The target was a putative pterin-4-alpha-carbinolamine dehydratase from Sphingomonadales.

Target sequence: MVERLSELDRDEALDGLTEWDWDESRDAISRRFVFADFNEAFGFMTRVALLAEKADHHPEWSNVWNRVDIVLTTHDAGGLSARDIDMAEAIDALVG

Starting nanobody, numbered sequentially along the chain: EVQLVESGGGLVQAGGSLRLSCVASGIKVSQHAWAWYRQPPGNERDWVATIGLFTTKYADSVKGRFTVSRDNAKNTLYLQMNSLEPEDTATYYCWDSLNNIWGQGTLVTVSS

Every structure and outcome described here was computed by a model, and none was measured.

We began with S30->G, in the nanobody's CDR1, where serine only grazed target V95. Predicted binding was stronger, and this mutant became the incumbent. Glycine made the same faint contact, so the contacts didn't explain the gain.

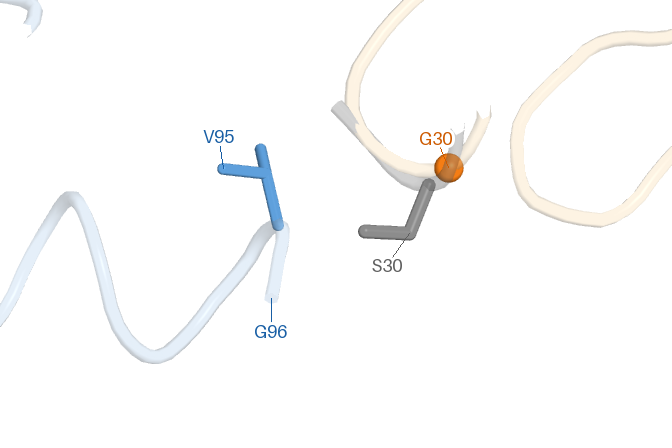
S30->G beside target V95 and G96, with the old side chain gray, the new one orange and target residues blue. The close-ups each come from a single predicted structure, whose polar contacts are dashed; some don't hold up in repeat predictions, and the text doesn't count them.

Two residues along came H32->Y, replacing a histidine that lightly touched target V34. The modelled interaction got much weaker, and we kept the incumbent. No reliable pose emerged; perhaps the larger ring was hard to accommodate in this version of the loop.

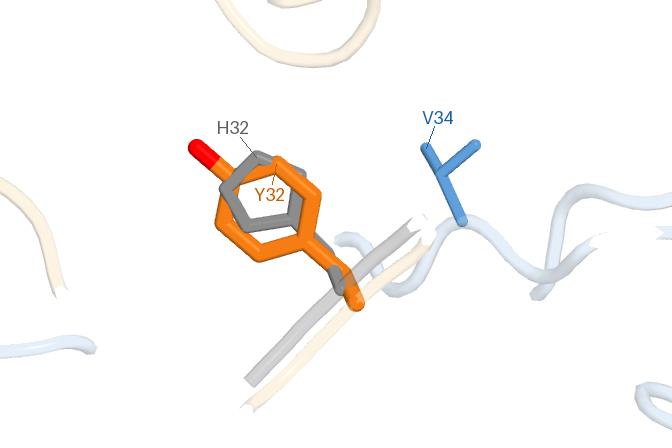
H32->Y near target V34.

In CDR2 we tried L53->I + F54->W. The leucine lay against target F35 and V95, the phenylalanine against target E40, and both made backbone hydrogen bonds to E40. The modelled interaction got stronger, and both mutations were carried forward. Isoleucine preserved leucine's contacts, while tryptophan kept the old ones and also reached target F44 and R47. A broad indole suits both an aromatic neighbour and the flat face of arginine, which may explain the gain, though neither mutation was tested alone.

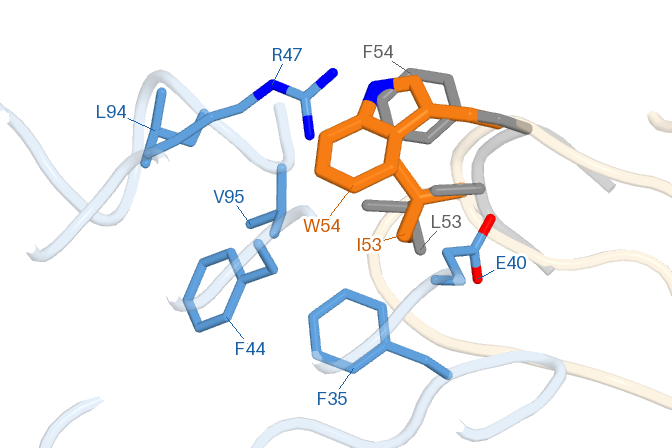
L53->I + F54->W among target F35, E40, F44, R47 and V95.

Then came I53->F + S97->V. The isoleucine rested on target F35 and V95, while the serine, in CDR3, just brushed target V34. Predicted binding fell sharply, so the pair was dropped. The model couldn't place this mutant with confidence. Either larger side chain might have crowded the interface.

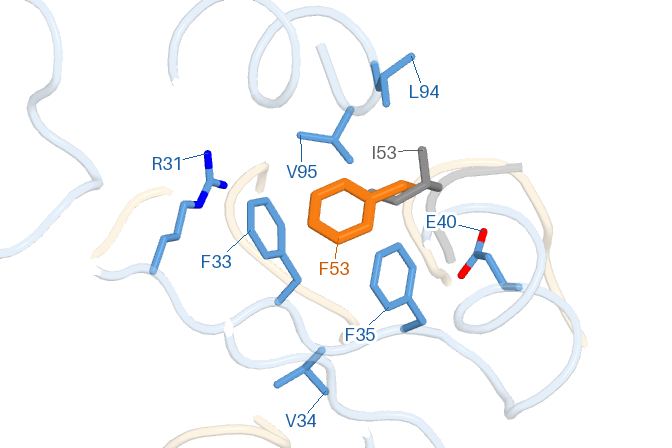
I53->F with target F35, E40 and V95.

T55->I replaced a CDR2 threonine that hydrogen-bonded to target E40 through both backbone and side chain. Predicted binding was about the same, and threonine stayed. Isoleucine kept the backbone bond and leaned on target A36 and E40, so new packing may have offset the lost hydroxyl.

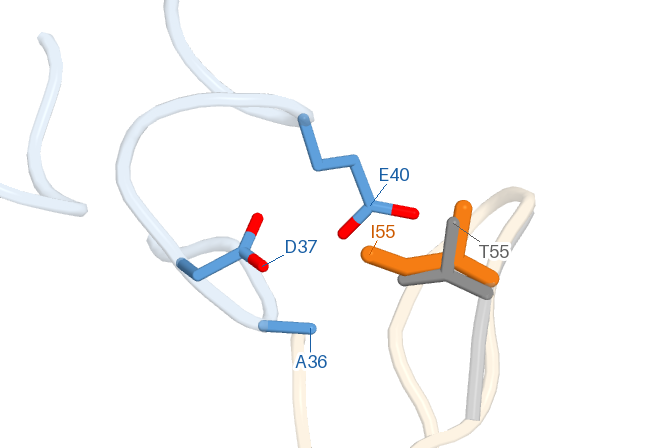
T55->I beside target A36, D37 and E40.

Back in CDR1, we tried Q31->Y + H32->Y. In the incumbent, the glutamine hydrogen-bonded to target R31 and the histidine skimmed target V34. The result was a much weaker modelled interaction, and neither mutation was kept. Y31 lay against target G96 without the bond to R31, and Y32 still scarcely met V34. Losing a polar contact plausibly hurt, but the tyrosine at 32 could also have been responsible.

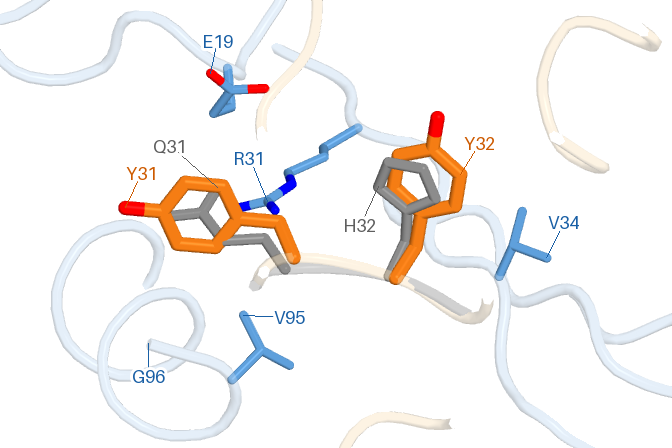
Q31->Y + H32->Y with target E19, R31, V34 and G96.

W54->G + S97->G removed two side chains: the tryptophan covering target E40, F44 and R47, and the serine at the edge of target V34. Predicted binding was far weaker, and the incumbent stood. There was no dependable pose. Losing the indole's broad surface seemed the likelier cause, although two new glycines could also have loosened the loops.

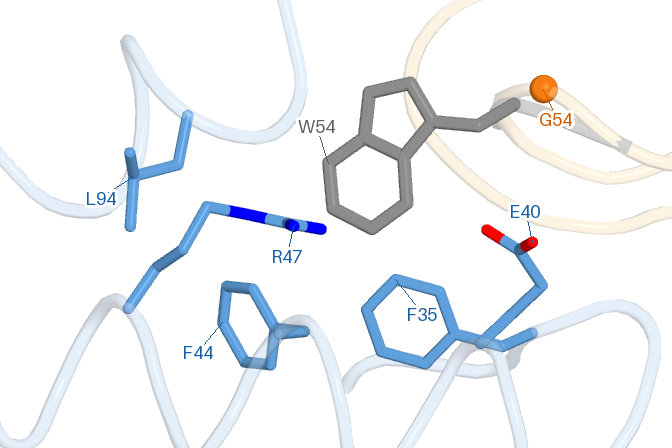
W54->G with target F35, E40, F44 and R47.

Next was I53->R + L98->S. The isoleucine contacted target F35 and V95, and the CDR3 leucine sat against target R32 and V34. The modelled interaction weakened greatly, and we discarded the pair. No convincing complex formed in the model. Putting a charge against a greasy patch and shrinking the leucine to a small polar residue could each have spoiled hydrophobic packing.

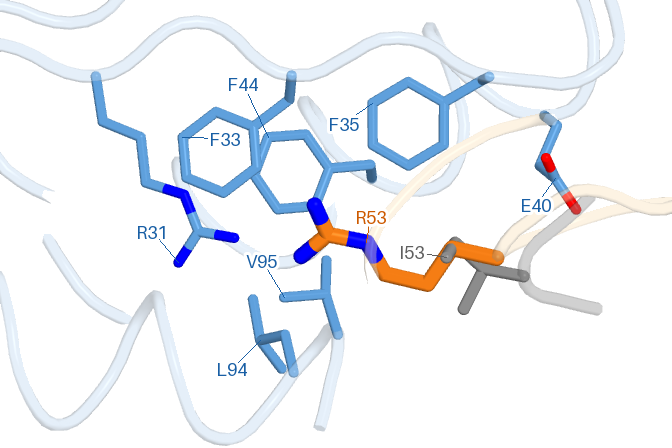
I53->R laid onto the incumbent's pose, near target F35, E40 and V95.

With G52->Y, we changed a CDR2 glycine that made glancing contact with target A36 and E40. Predicted binding was much weaker, so glycine remained. The nanobody adopted a different pose, with tyrosine against target L8 and E12. Presumably the original arrangement had no room for a ring there.

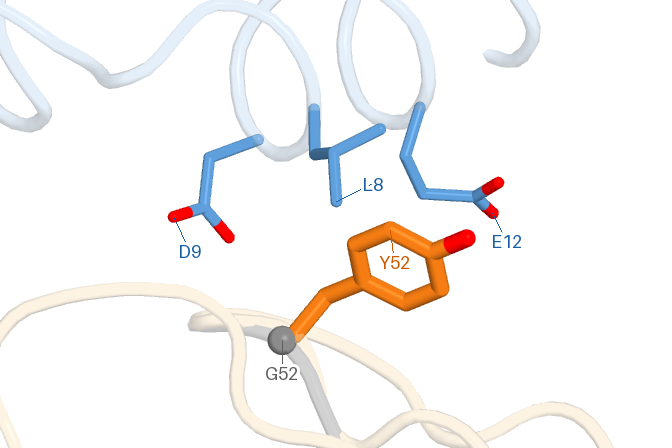
G52->Y near target L8, D9 and E12, with the incumbent laid onto the mutant's pose.

We returned to H32->Y, now in an incumbent carrying I53 and W54, with the histidine still only grazing target V34. The modelled interaction got far weaker, and the mutant was set aside. Tyrosine made the same marginal contact, which did not account for so large a loss.

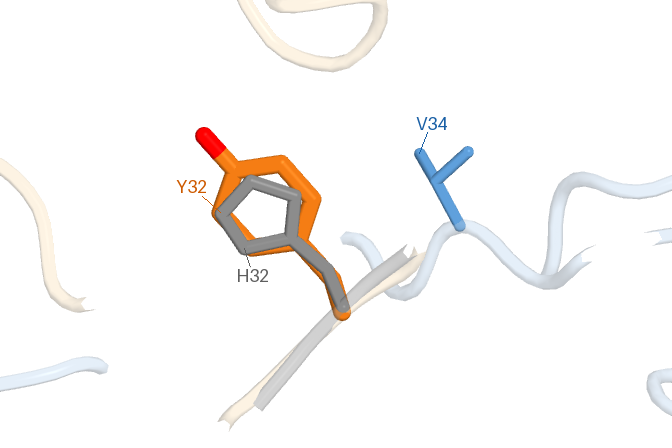
H32->Y beside target V34.

H32->L + W54->F changed that same histidine beside target V34, together with the tryptophan on target E40, F44 and R47. Predicted binding dropped steeply, leaving the incumbent in place. The pose was too uncertain to read. Phenylalanine may have given up the indole's reach, but earlier designs had docked with it, so I would also suspect the leucine or the combination.

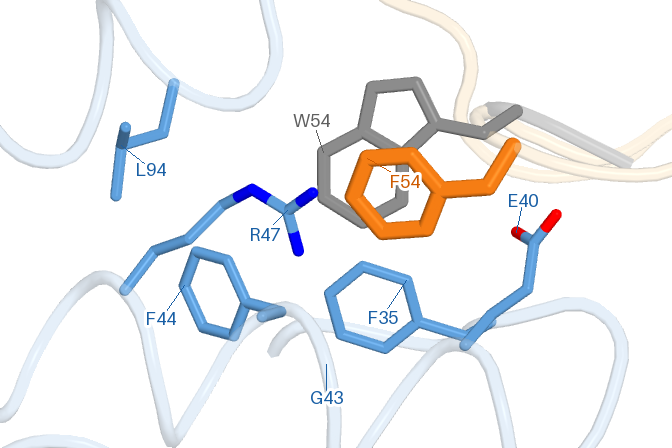
W54->F with target F35, E40, F44 and R47.

In CDR3, L98->Y replaced the leucine lying on target R32 and V34. Predicted binding was weaker, and we retained leucine. Tyrosine touched the same two residues, so the contacts offered no clear reason; a flat ring may simply have fitted less well.

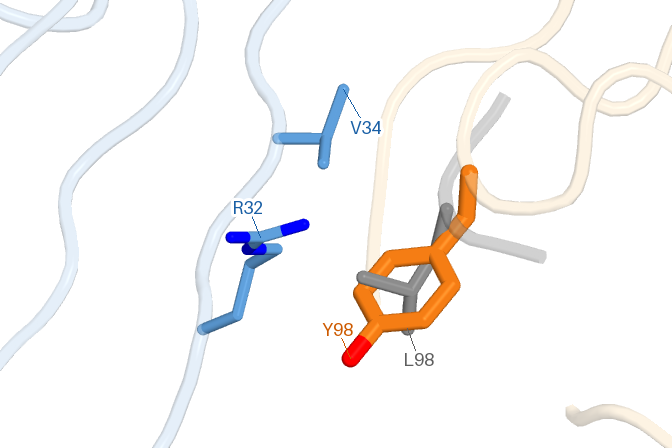
L98->Y against target R32 and V34.

Then we tried A33->Y + T50->Y. The CDR1 alanine made a backbone-to-backbone hydrogen bond with target V34 and touched target F35, while the CDR2 threonine rested on target A36. The modelled interaction became much weaker, and the incumbent was unchanged. The model settled on no trustworthy pose. Where backbones approach this closely, either bulky ring could have pushed the partners apart.

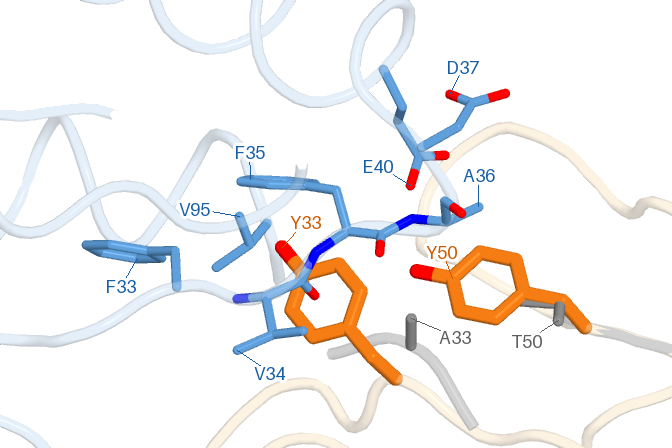
A33->Y + T50->Y laid onto the incumbent's pose, near target V34, F35 and A36.

H32->Y + W34->F paired the histidine at the fringe of target V34 with a CDR1 tryptophan that had no steady target contact. Predicted binding was stronger, and this became the incumbent. Y32 now hydrogen-bonded to target E19 and R31 and packed against V34, while F34 still made no lasting contact. Elsewhere, the nanobody's Q31 gained contact with target V95, and its W54 with target F35.

Remember that H32->Y alone had greatly weakened predicted binding in the same background. The smaller ring at 34 may have let the loop settle so that tyrosine's hydroxyl, which can both donate and accept hydrogen bonds, reached its partners. We never saw W34->F alone, so its own contribution remained unknown.

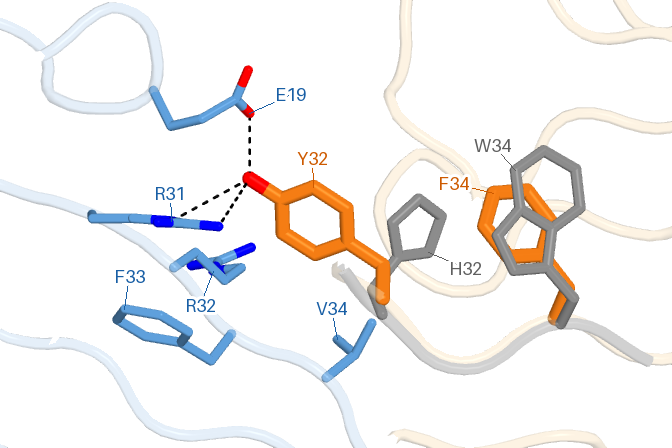
H32->Y + W34->F with target E19, R31 and V34.

G52->P + S97->G altered the glycine close to target A36 and E40 and the serine now brushing target V34 and N66. The modelled interaction got far weaker, and both were rejected. No pose was credible. Proline may have distorted the backbone just before the residues bonding to E40, though the glycine at 97 could have contributed.

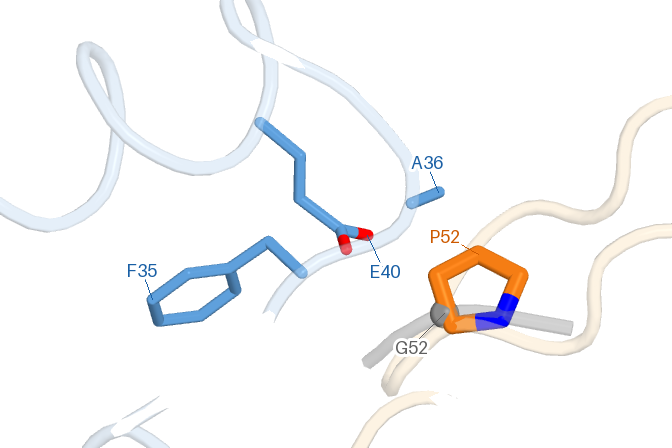
G52->P laid onto the incumbent's pose, beside target F35, A36 and E40.

With I53->T + L98->M, we revisited the isoleucine on target F35 and V95 and the leucine on target R32 and V34. Predicted binding was much weaker, so the incumbent held. The model gave no firm placement. Threonine offers less nonpolar surface and methionine is more flexible, so either might have loosened the packing.

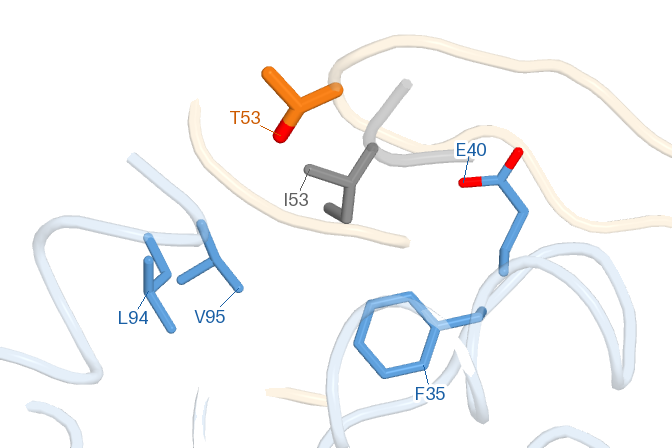
I53->T near target F35, E40 and V95.

Q31->Y + S97->K replaced the glutamine that hydrogen-bonded to target R31 and touched V95, along with the serine near target V34 and N66. Here the modelled interaction weakened drastically, and we kept neither mutation. Without a reliable pose, I could only guess that the glutamine's bond was missed or that a long, charged lysine did not fit.

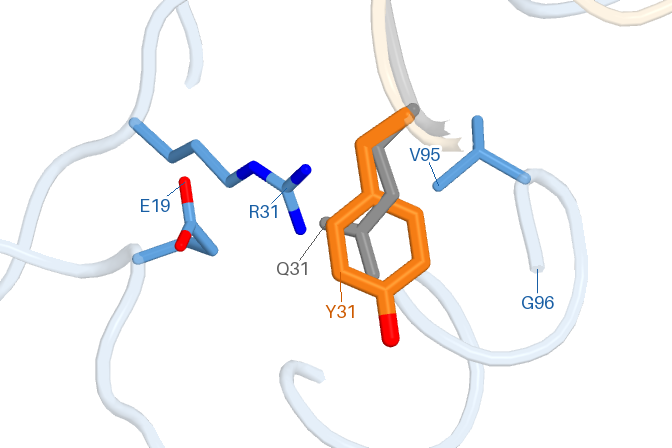
Q31->Y laid onto the incumbent's pose, with target E19, R31, V95 and G96.

The best design overall carried S30->G + H32->Y + W34->F + L53->I + F54->W. Its predicted binding was far stronger than the starting nanobody's, and its interface was modelled with confidence.

Final sequence: EVQLVESGGGLVQAGGSLRLSCVASGIKVGQYAFAWYRQPPGNERDWVATIGIWTTKYADSVKGRFTVSRDNAKNTLYLQMNSLEPEDTATYYCWDSLNNIWGQGTLVTVSS

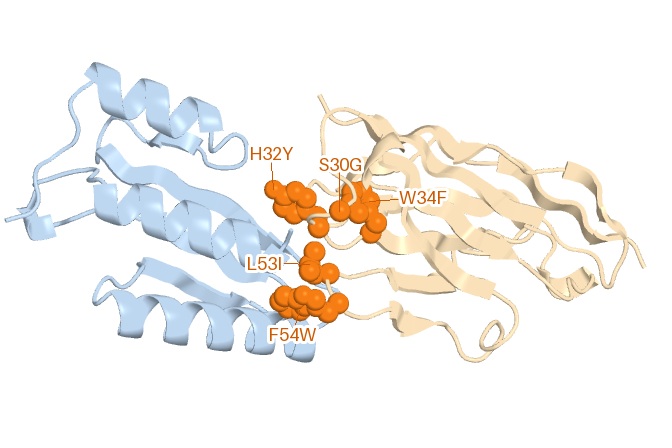
The final complex, with the target pale blue, the nanobody pale orange and side chains differing from the start as orange spheres.

So what did this target want? The predictions favored an aliphatic side chain at binder position 53, against target F35 and V95, and a broad tryptophan at 54, spanning target F35, E40, F44 and R47. Binder positions 53 to 55 held target E40 through backbone hydrogen bonds, with threonine or isoleucine acceptable at 55. Nearby, binder K57 formed a salt bridge with target D37, though it was never varied.

Along the target's strand, the predictions favored a small alanine at binder 33, bonding to the backbone of target V34, and leucine at 98, against target R32 and V34. Binder Q31 and Y32 supplied hydrogen bonds to target R31, and Y32 also to E19, but that tyrosine was favored only alongside F34. Glycine was preferred at binder 30 and 52.

The predictions argued against tyrosine at binder 52 or 98, and at 32 without its partner mutation. More tentatively, since these came in pairs, they discouraged bulky rings at 31, 33 or 50, proline at 52, polar, charged or aromatic residues at 53, a smaller residue at 54, and replacing the serine at 97.